The target was a DUF2007 domain-containing protein from Mesoaciditogaceae.

Target sequence: MKEEWEVLNIFENETKAQIVKGFLNENGIEAKIRDSTVPYGGSAIFGSTGPKELLVKSEDLEEARSLINEINRE

Starting antibody Fv, with heavy (HC) and light (LC) chains each numbered sequentially: VH: EVQLQQSGAELVRPGASVKLSCKASGYKDTKIVFHWVKQTPVHGLEWIGAIGLDKGKPVYNQKFKGKATLTADISSTTAYMELRSLTSEDSAVYFCISKKIPSYNNYWGQGTTLTVSS VL: DIVMTQSPSSLAVSAGEKVTLSCKSSQSFNYNNLIFLLLAWYQQKPGLSPTLLIYWVNNRASGVPDRFTGSGSGTDFTLTITSVQAEDLAVYYCKQAFGQITFGGGTKLEIK

Structure prediction before any mutation:
């Protein structure tokens, strides 16, 4: 059984990453955030103010993607 | 109609453990998440953690890691919370909350009163 | 981490009055899209379990009367009751899910 963490999304800042993490947590999916080593939006912003990776376990990746895609945007 | 039935009031001694239960009825599938919340007069409502019925893997509030253990039984649609090494600070009303994934609606159980007394 | 501060801690008003309850976060939630802000309001009547009133800042839960309105952004969020009724006697809690779920301390609303 594979228990590795995979990148679900990269967000421009920690605030957006934390909101999506909170949504996943409310739906029973564990998530964690780390600093991105990949430039975001064509600009390199590194460290605590830069882009963030949101990670979920490999087994949760497809469900997490489905949840994010189903977020009500009106 | 979704209904949650929590286990009855508990009176326990310091140092013991207790396991609380929350049975859901009225759901049509197993895509359900259960949350647990502690209520005291001093601290109000505190989130303990959540567990998905299907996956059975919990997410915890850091404050309650080591104190609470969340489990779930898919066949009976029941969530459990075990509290260990009880002290008087653990005396509270404990609520379970369920929701269908990813719905915004949720349902609260009636609460279970835990009293830790020597 | 994030502290949610509710004010006032209690108040008493006459039926029919407009009431505004405050929930302030210790950290700003600066977004363009409020639909992703997981801020909610709960009502707990005496002797009962809490019930959801408002989800995602300003959306009424099913069955919640129009007199309840949520609003806010940044650090400041409000629950407004435009014409308080006797049945609105309760403690009101805000909840946020920025990273980890936290509740405010509650506001007790009494009807004179």
């Amino acid at each position: 059984m594979k228990e590795e963490w995979e990148v679900l999304n990269i967000f421009e800042n920690e605030t957006k990453a934390q909101i999506v993490k909170g949504f996943l947590n409310e739906n029973g999916i564990e998530a964690k955030i780390r600093d991105s080593t990949v430039p975001y939006g064509g600009s390199a912003i590194f460290g605590s103010t830069g882009p963030k990776e949101l990670l979920v376990k490999s087994e949760d990746l497809e469900e997490a993607r489905s949840l994010i895609n189903e977020i009500n945007r009106e | 109609e979704v209904q949650l039935q929590q286990s009855g009031a508990e009176l326990v001694r310091p140092g013991a453990s207790v396991k609380l239960s929350c049975k859901a009825s009225g759901y049509k599938d197993t895509k359900i998440v259960f949350h647990w919340v502690k209520q005291t007069p001093v601290h109000g409502l505190e989130w303990i953690g959540a567990i998905g019925l299907d996956k059975g893997k919990p997410v915890y509030n850091q404050k309650f890691k080591g104190k609470a253990t969340l489990t779930a039984d898919i066949s009976s649609t029941t969530a459990y919370m075990e509290l260990r090494s009880l002290t008087s600070e653990d005396s509270a009303v404990y609520f379970c909350i369920s929701k269908k994934i990813p719905s915004y609606n949720n349902y609260w159980g009636q609460g279970t009163t835990l009293t830790v007394s020597s | 981490d994030i502290v949610m501060t509710q004010s006032p801690s209690s108040l008493a008003v006459s039926a029919g009055e407009k009431v505004t309850l405050s929930c302030k976060s210790s950290q700003s939630f600066n977004y363009n899209n409020l639909i992703f802000l997981l801020l909610a309001w709960y009502q707990q009547k005496p002797g009962l379990s809490p019930t959801l009133l408002i989800y995602w800042v300003n959306n009424r839960a099913s069955g919640v009367p129009d007199r309840f309105t949520g609003s806010g952004s940044g650090t400041d969020f409000t629950l407004t009751i435009t014409s308080v009724q006797a049945e609105d006697l309760a403690v009101y809690y805000c909840k946020q899910a920025f990273g980890q779920i936290t509740f405010g301390g509650g506001t007790k609303l009494e009807i004179k």

All structures and binding effects described here were computed, not measured.

## Step 1: HC Tyr104Ala

HC Tyr104, in CDR-H3, had no stable contact with the target. Owing to Tyr104Ala, the complex was predicted to strengthen, and the variant became the parent sequence. Ala104 made no contact either, but HC Pro102 now met target Glu70, and LC Leu34 met target Lys16. Removing the ring may have let nearby loops settle differently.

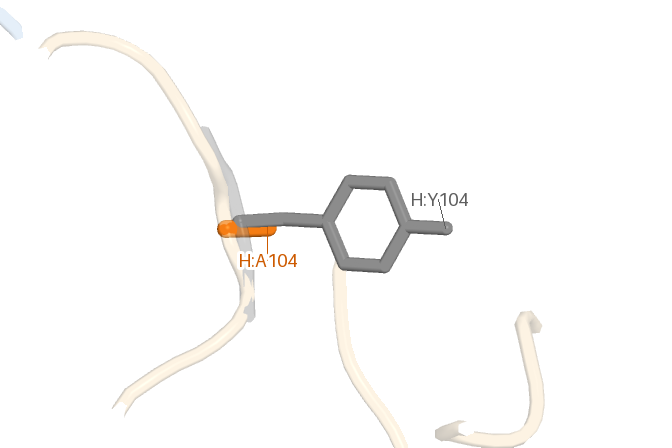
HC Tyr104Ala, with no target residue near enough to draw; close-ups show the old side chain in gray, the new in orange and target residues in blue. In every panel, a dashed line is a polar contact in that particular model; a bond that most other predictions lack is treated as absent in the text.

## Step 2: LC Phe29Ile

LC Phe29, in CDR-L1, did not engage the target. If Phe29Ile were made, binding would probably be untouched, so the parent sequence was retained. Ile29 only grazed target Ile19, apparently too lightly to matter.

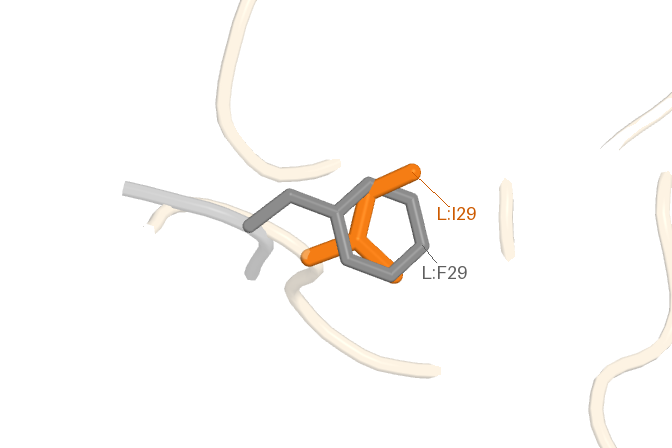
LC Phe29Ile, with no target residue in drawing range.

## Step 3: HC Gly52Arg

HC Gly52, in CDR-H2, had no lasting target contact. The Gly52Arg variant's affinity was estimated to be higher than that of the parent sequence, and the edit was carried forward. Arg52 formed a salt bridge with target Glu63, hydrogen-bonded to the Asn27 backbone and lay against Gly28. HC Lys31 also paired with Glu63, while HC Pro102 lost Glu70. A long, positive side chain probably suited this acidic patch, which glycine could not reach.

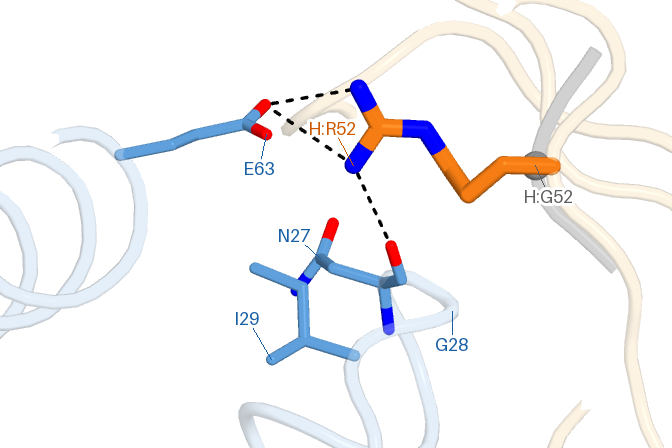
HC Gly52Arg with target Asn27, Gly28, Ile29 and Glu63.

## Step 4: HC Val59Ser

HC Val59, in CDR-H2, rested on the target loop of Gly28, Ile29 and Glu30. The predicted affinity conferred by Val59Ser trailed that of the parent sequence, and the edit was dropped. Ser59 left the loop uncovered, and across the interface CDR-L3 lost contacts with target Thr15, Gln18 and Gly22. Valine's branched, nonpolar side chain may have helped seat the whole Fv.

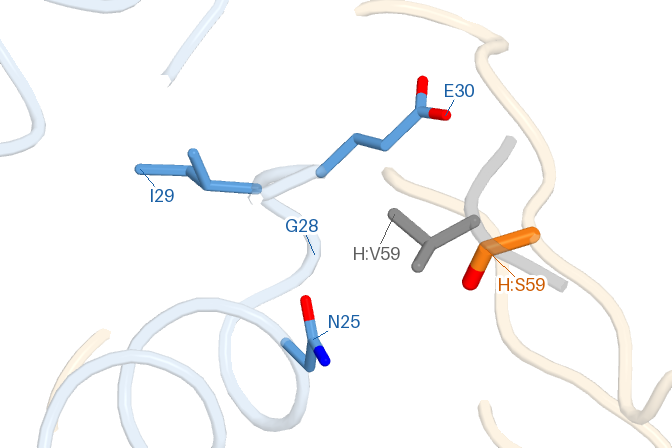
HC Val59Ser with target Asn25, Gly28, Ile29 and Glu30.

## Step 5: HC Ile32Val, HC Asp54His and LC Tyr31Arg

HC Ile32 (CDR-H1) and HC Asp54 (CDR-H2) had no stable target contacts, whereas LC Tyr31 (CDR-L1) hydrogen-bonded to target Glu12 and packed against Glu12 and Lys16. Following the three edits, the binder was expected to bind more tightly, and it became the parent sequence.

His54 hydrogen-bonded to target Glu63, while Val32 and Arg31 made no steady contact. HC Arg52 moved its backbone hydrogen bond from target Asn27 to Gly28, met Ile29 and added a salt bridge with Asp60. HC Lys31 and Lys55 lost their pairing with Glu63. This step alone could not assign the gain to any one edit.

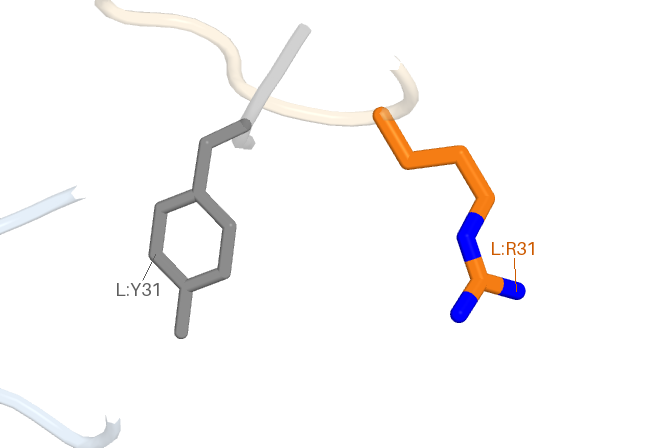
LC Tyr31Arg, with the old binder laid onto the new pose and no target residue close enough to draw.

## Step 6: LC Gly99Trp

LC Gly99, in CDR-L3, formed a backbone-to-backbone hydrogen bond with target Gln18. Owing to Gly99Trp, the modelled complex weakened, and the edit was discarded. Trp99 lay against Gln18, but the hydrogen bond was gone. The loop probably ran too close to the target helix to accommodate a large side chain comfortably.

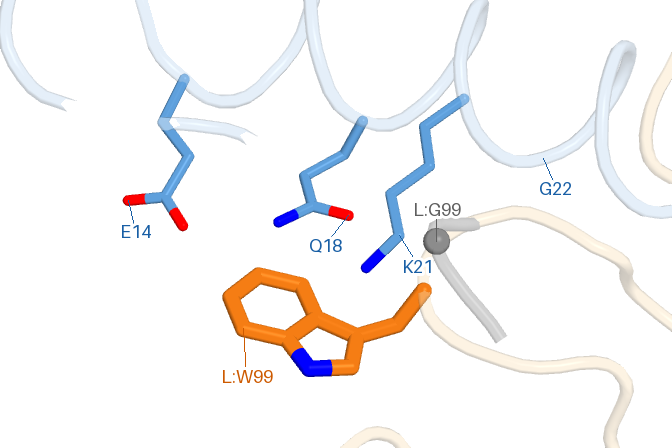
LC Gly99Trp with target Glu14, Gln18, Lys21 and Gly22.

## Step 7: LC Phe98His

LC Phe98, in CDR-L3, covered Thr15, Gln18 and Ile19 on that helix. If Phe98His were made, binding would probably be compromised, so phenylalanine stayed. His98 reached only Ile19. Its neighbours LC Ala97 and Gly99 lost their contact with target Gly22 and hydrogen bond to Gln18, respectively. The smaller, more polar ring seemed a poorer anchor for the loop.

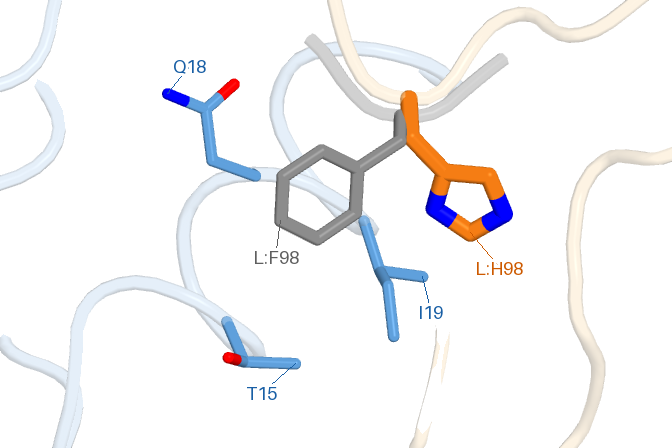
LC Phe98His with target Thr15, Gln18 and Ile19.

## Step 8: HC Pro58His

HC Pro58, in CDR-H2, only brushed target Glu30. The Pro58His variant's affinity was estimated to be close to that of the parent sequence, which was kept. His58 was just as marginal, suggesting a peripheral position. HC Lys55 lost its contacts with target Glu59 at no evident cost.

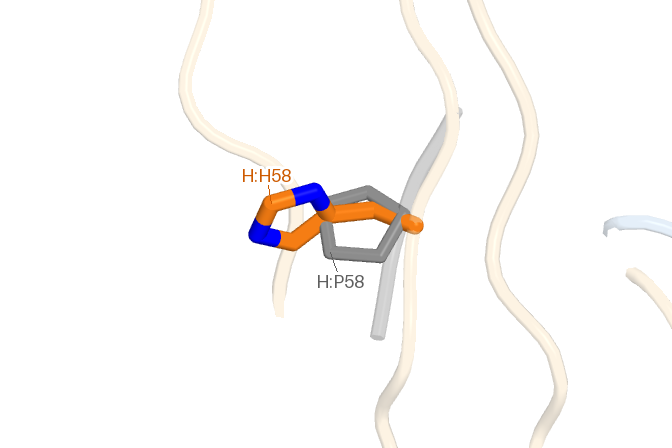
HC Pro58His, with no target residue near enough to show.

## Step 9: HC Ile101Val, LC Asn32Tyr and LC Gly99Leu

HC Ile101 (CDR-H3) packed against target Asn27, LC Asn32 (CDR-L1) touched Lys16, and LC Gly99 held its backbone bond to Gln18. The computed affinity conferred by these edits fell far below that of the parent sequence, and none was kept.

Val101 still met Asn27. Tyr32 hydrogen-bonded to target Asn13 and covered Thr15, Lys16 and Ile19. Leu99 preserved the Gln18 bond, packed against Gln18 and Lys21, and added a backbone hydrogen bond to Asn25. LC Ala97 lost target Gly22, but the contacts hardly explained so large a decline. Strain from a side chain at LC position 99 would fit step 6, although the edits were not separated.

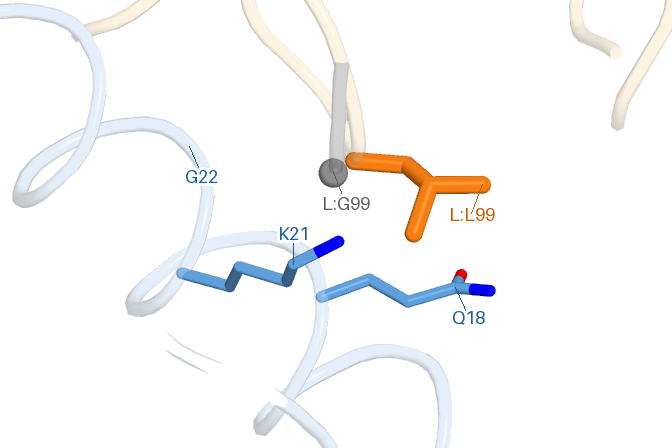
LC Gly99Leu with target Gln18, Lys21 and Gly22.

## Step 10: LC Leu38Ile

LC Leu38, in CDR-L1, sat against target Ile19. Following Leu38Ile, the binder was predicted to bind about as tightly as the parent sequence, which remained in place. Ile38 met target Phe23 and Glu26 instead, and LC Leu37 lost Ile71. One set of packing contacts appeared to substitute for another.

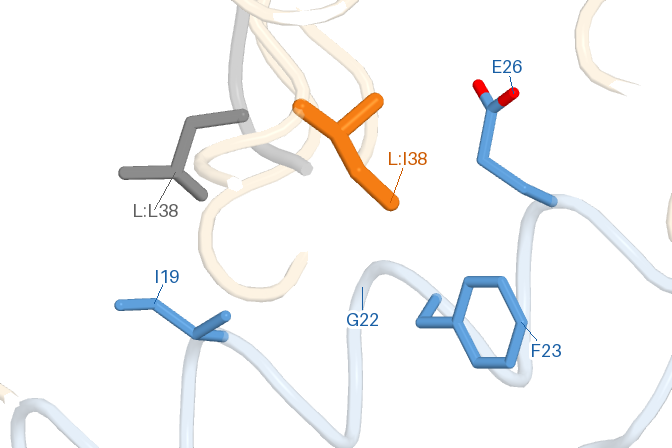
LC Leu38Ile with target Ile19, Gly22, Phe23 and Glu26.

## Step 11: LC Ile101Tyr

LC Ile101, in CDR-L3, packed against target Glu26. With Ile101Tyr, the modelled complex stayed about as stable as before, and the edit was not adopted. Tyr101 kept that contact, and LC Gln27 gained a hydrogen bond to target Thr15. Either side chain seemed able to cover Glu26.

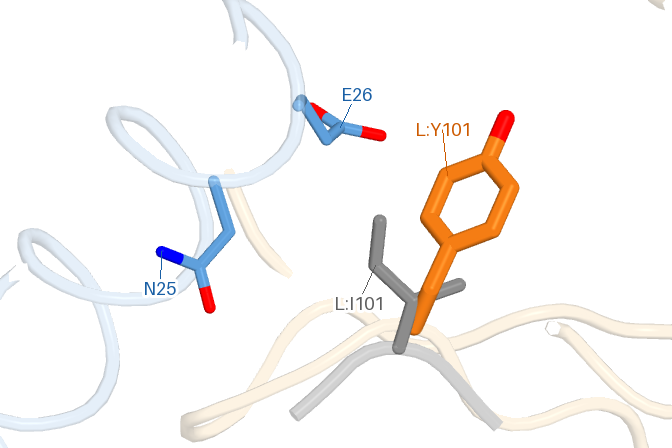
LC Ile101Tyr with target Asn25 and Glu26.

## Step 12: HC Lys55Ser

HC Lys55, in CDR-H2, lay along target Glu59 and hydrogen-bonded to its backbone. If Lys55Ser were made, binding would probably be little changed, and the parent sequence stood. Ser55 had no stable contact, which implied, as in step 8, that the lysine's contacts contributed little.

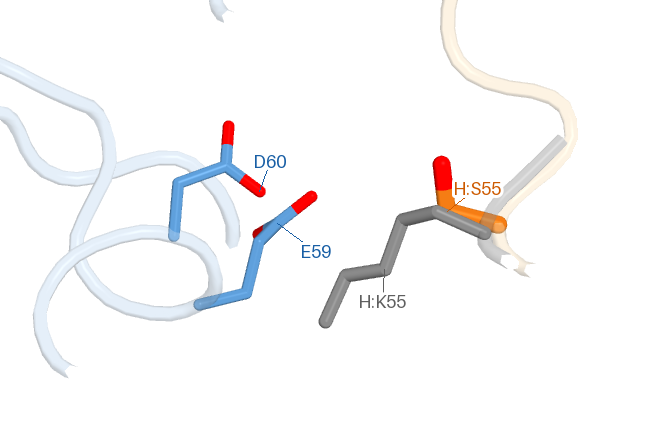
HC Lys55Ser with target Glu59 and Asp60.

## Step 13: HC Pro58Ala

HC Pro58 had only its faint contact with target Glu30. The Pro58Ala variant's affinity was estimated to be similar to that of the parent sequence, so proline was retained. Ala58 made no steady contact, while HC Lys57 gained a salt bridge with target Asp60. With histidine also tolerated, proline's rigidity appeared unnecessary here.

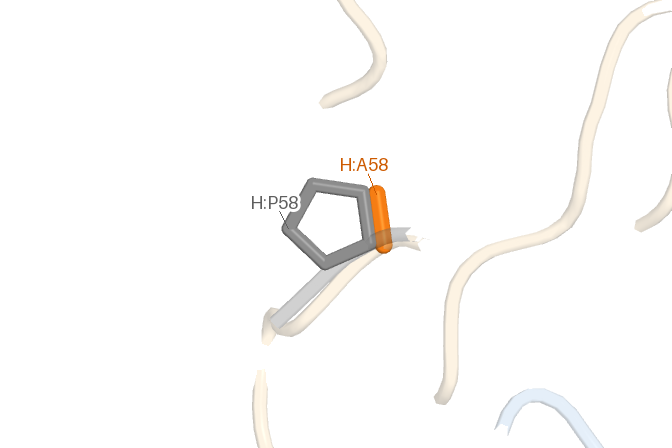
HC Pro58Ala, with no target residue in drawing range.

## Step 14: HC Pro102Gly

HC Pro102, in CDR-H3, rested on Leu67 and Glu70 of the target's C-terminal helix. The predicted affinity conferred by Pro102Gly roughly equalled that of the parent sequence, and the edit was not carried forward. The Gly102 backbone hydrogen-bonded to target Asn27, and HC Ile101 took over the Leu67 contact. These gains may have offset the loss of proline's packing and of the salt bridge between HC Lys57 and target Glu59.

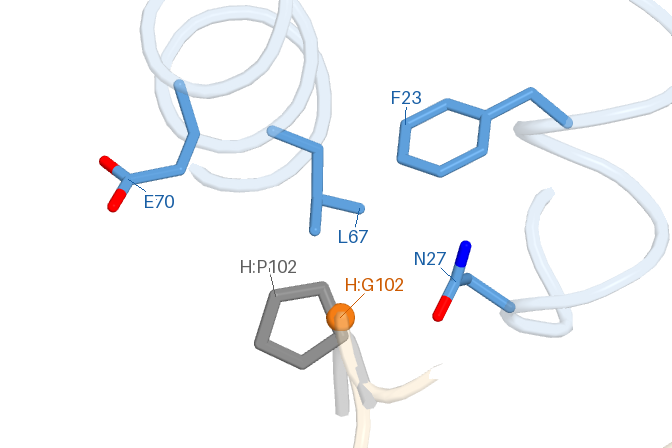
HC Pro102Gly with target Phe23, Asn27, Leu67 and Glu70.

## Step 15: HC Val33Ile, HC Ile101Pro and LC Leu34Ala

HC Val33 (CDR-H1) and HC Ile101 both packed against target Asn27, and LC Leu34 (CDR-L1) spanned target Ile19 and Ile71. Following these edits, the binder was expected to bind far less tightly, and all were rejected.

Ile33 and Pro101 still met Asn27, and Pro101 took over target Leu67 from HC Pro102. Ala34 merely grazed target Asn72, and LC Leu37 lost Ile71, although other LC residues moved onto Ile19 and Ile71. Disturbed hydrophobic packing or a proline-constrained CDR-H3 could have been responsible, but no edit was tested alone.

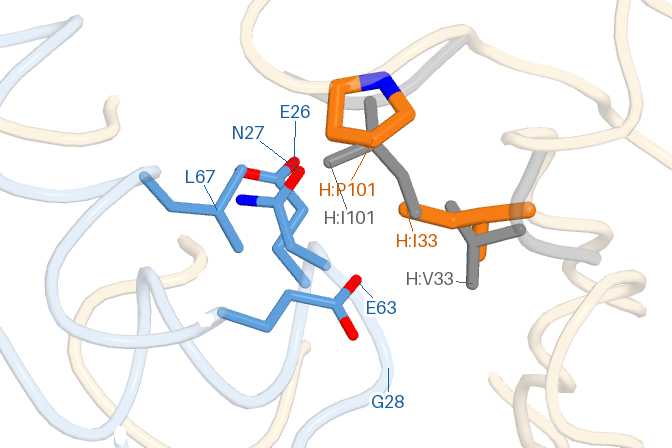
HC Val33Ile and HC Ile101Pro with target Glu26, Asn27, Gly28, Glu63 and Leu67.

## Step 16: HC His54Asp

HC His54 hydrogen-bonded to target Glu63, and His54Asp restored the starting residue. With this edit, the complex was predicted to hold about as well as before, and histidine stayed. Asp54 made no stable contact. HC Arg52 returned to the target Asn27 backbone and lost Asp60, while HC Lys31 and Lys55 regained Glu63. The two arrangements seemed interchangeable, so the gain in step 5 more likely came from HC Ile32Val, LC Tyr31Arg or both, for reasons the contacts did not reveal.

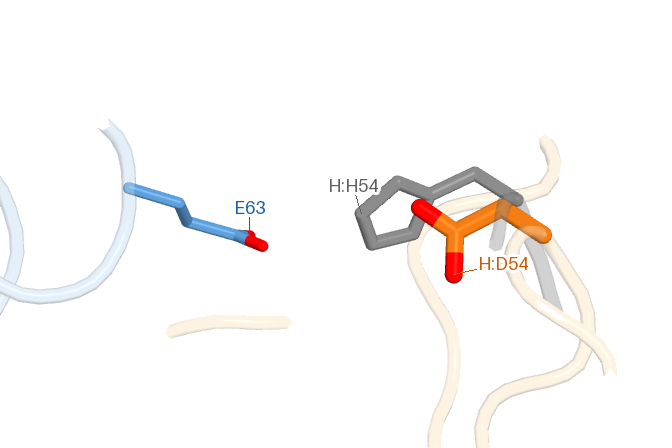
HC His54Asp with target Glu63.

## Final design and target preferences

The best design was that of step 5, carrying HC Ile32Val, Gly52Arg, Asp54His and Tyr104Ala, and LC Tyr31Arg. Its predicted binding was far better than that of the starting Fv, with moderate confidence in the modelled interface.

Final sequence: VH: EVQLQQSGAELVRPGASVKLSCKASGYKDTKVVFHWVKQTPVHGLEWIGAIRLHKGKPVYNQKFKGKATLTADISSTTAYMELRSLTSEDSAVYFCISKKIPSANNYWGQGTTLTVSS VL: DIVMTQSPSSLAVSAGEKVTLSCKSSQSFNRNNLIFLLLAWYQQKPGLSPTLLIYWVNNRASGVPDRFTGSGSGTDFTLTITSVQAEDLAVYYCKQAFGQITFGGGTKLEIK

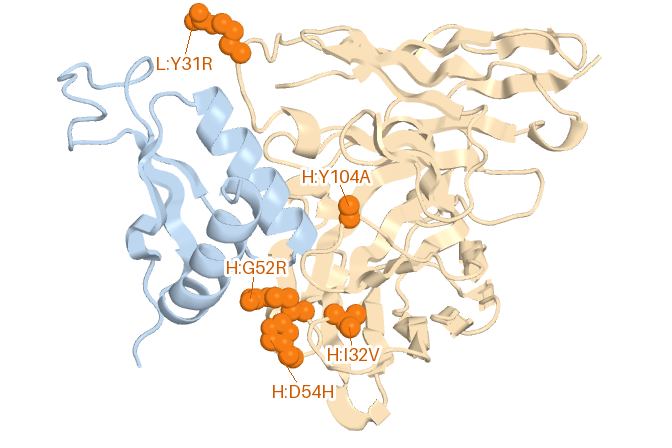
The final complex, with the target in pale blue, the binder in pale orange and side chains that differ from the start as orange spheres.

The predictions favored a long, positive side chain at HC 52, facing target Asp60 and Glu63, and a nonpolar one at HC 59, over the Gly28–Glu30 loop. Along target Thr15–Gly22, they favored a hydrophobic ring at LC 98 and glycine at LC 99. Alanine was preferred to tyrosine at HC 104, which made no direct contact.

Other contacts in the final model were not tested individually. LC Leu34 and Leu37 covered the hydrophobic patch of target Ile19, Phe23 and Ile71. HC His35 and LC Lys95 engaged target Glu26, and HC Lys99 hydrogen-bonded to Asn27. HC 54, 55, 58 and 102 and LC 29, 38 and 101 tolerated the substitutions tried.

The predictions argued against smaller, polar residues at HC 59 or LC 98 and against bulk at LC 99. Both large losses included a replacement of HC Ile101, which warranted caution without establishing a cause. Added contacts alone did not ensure better predicted binding.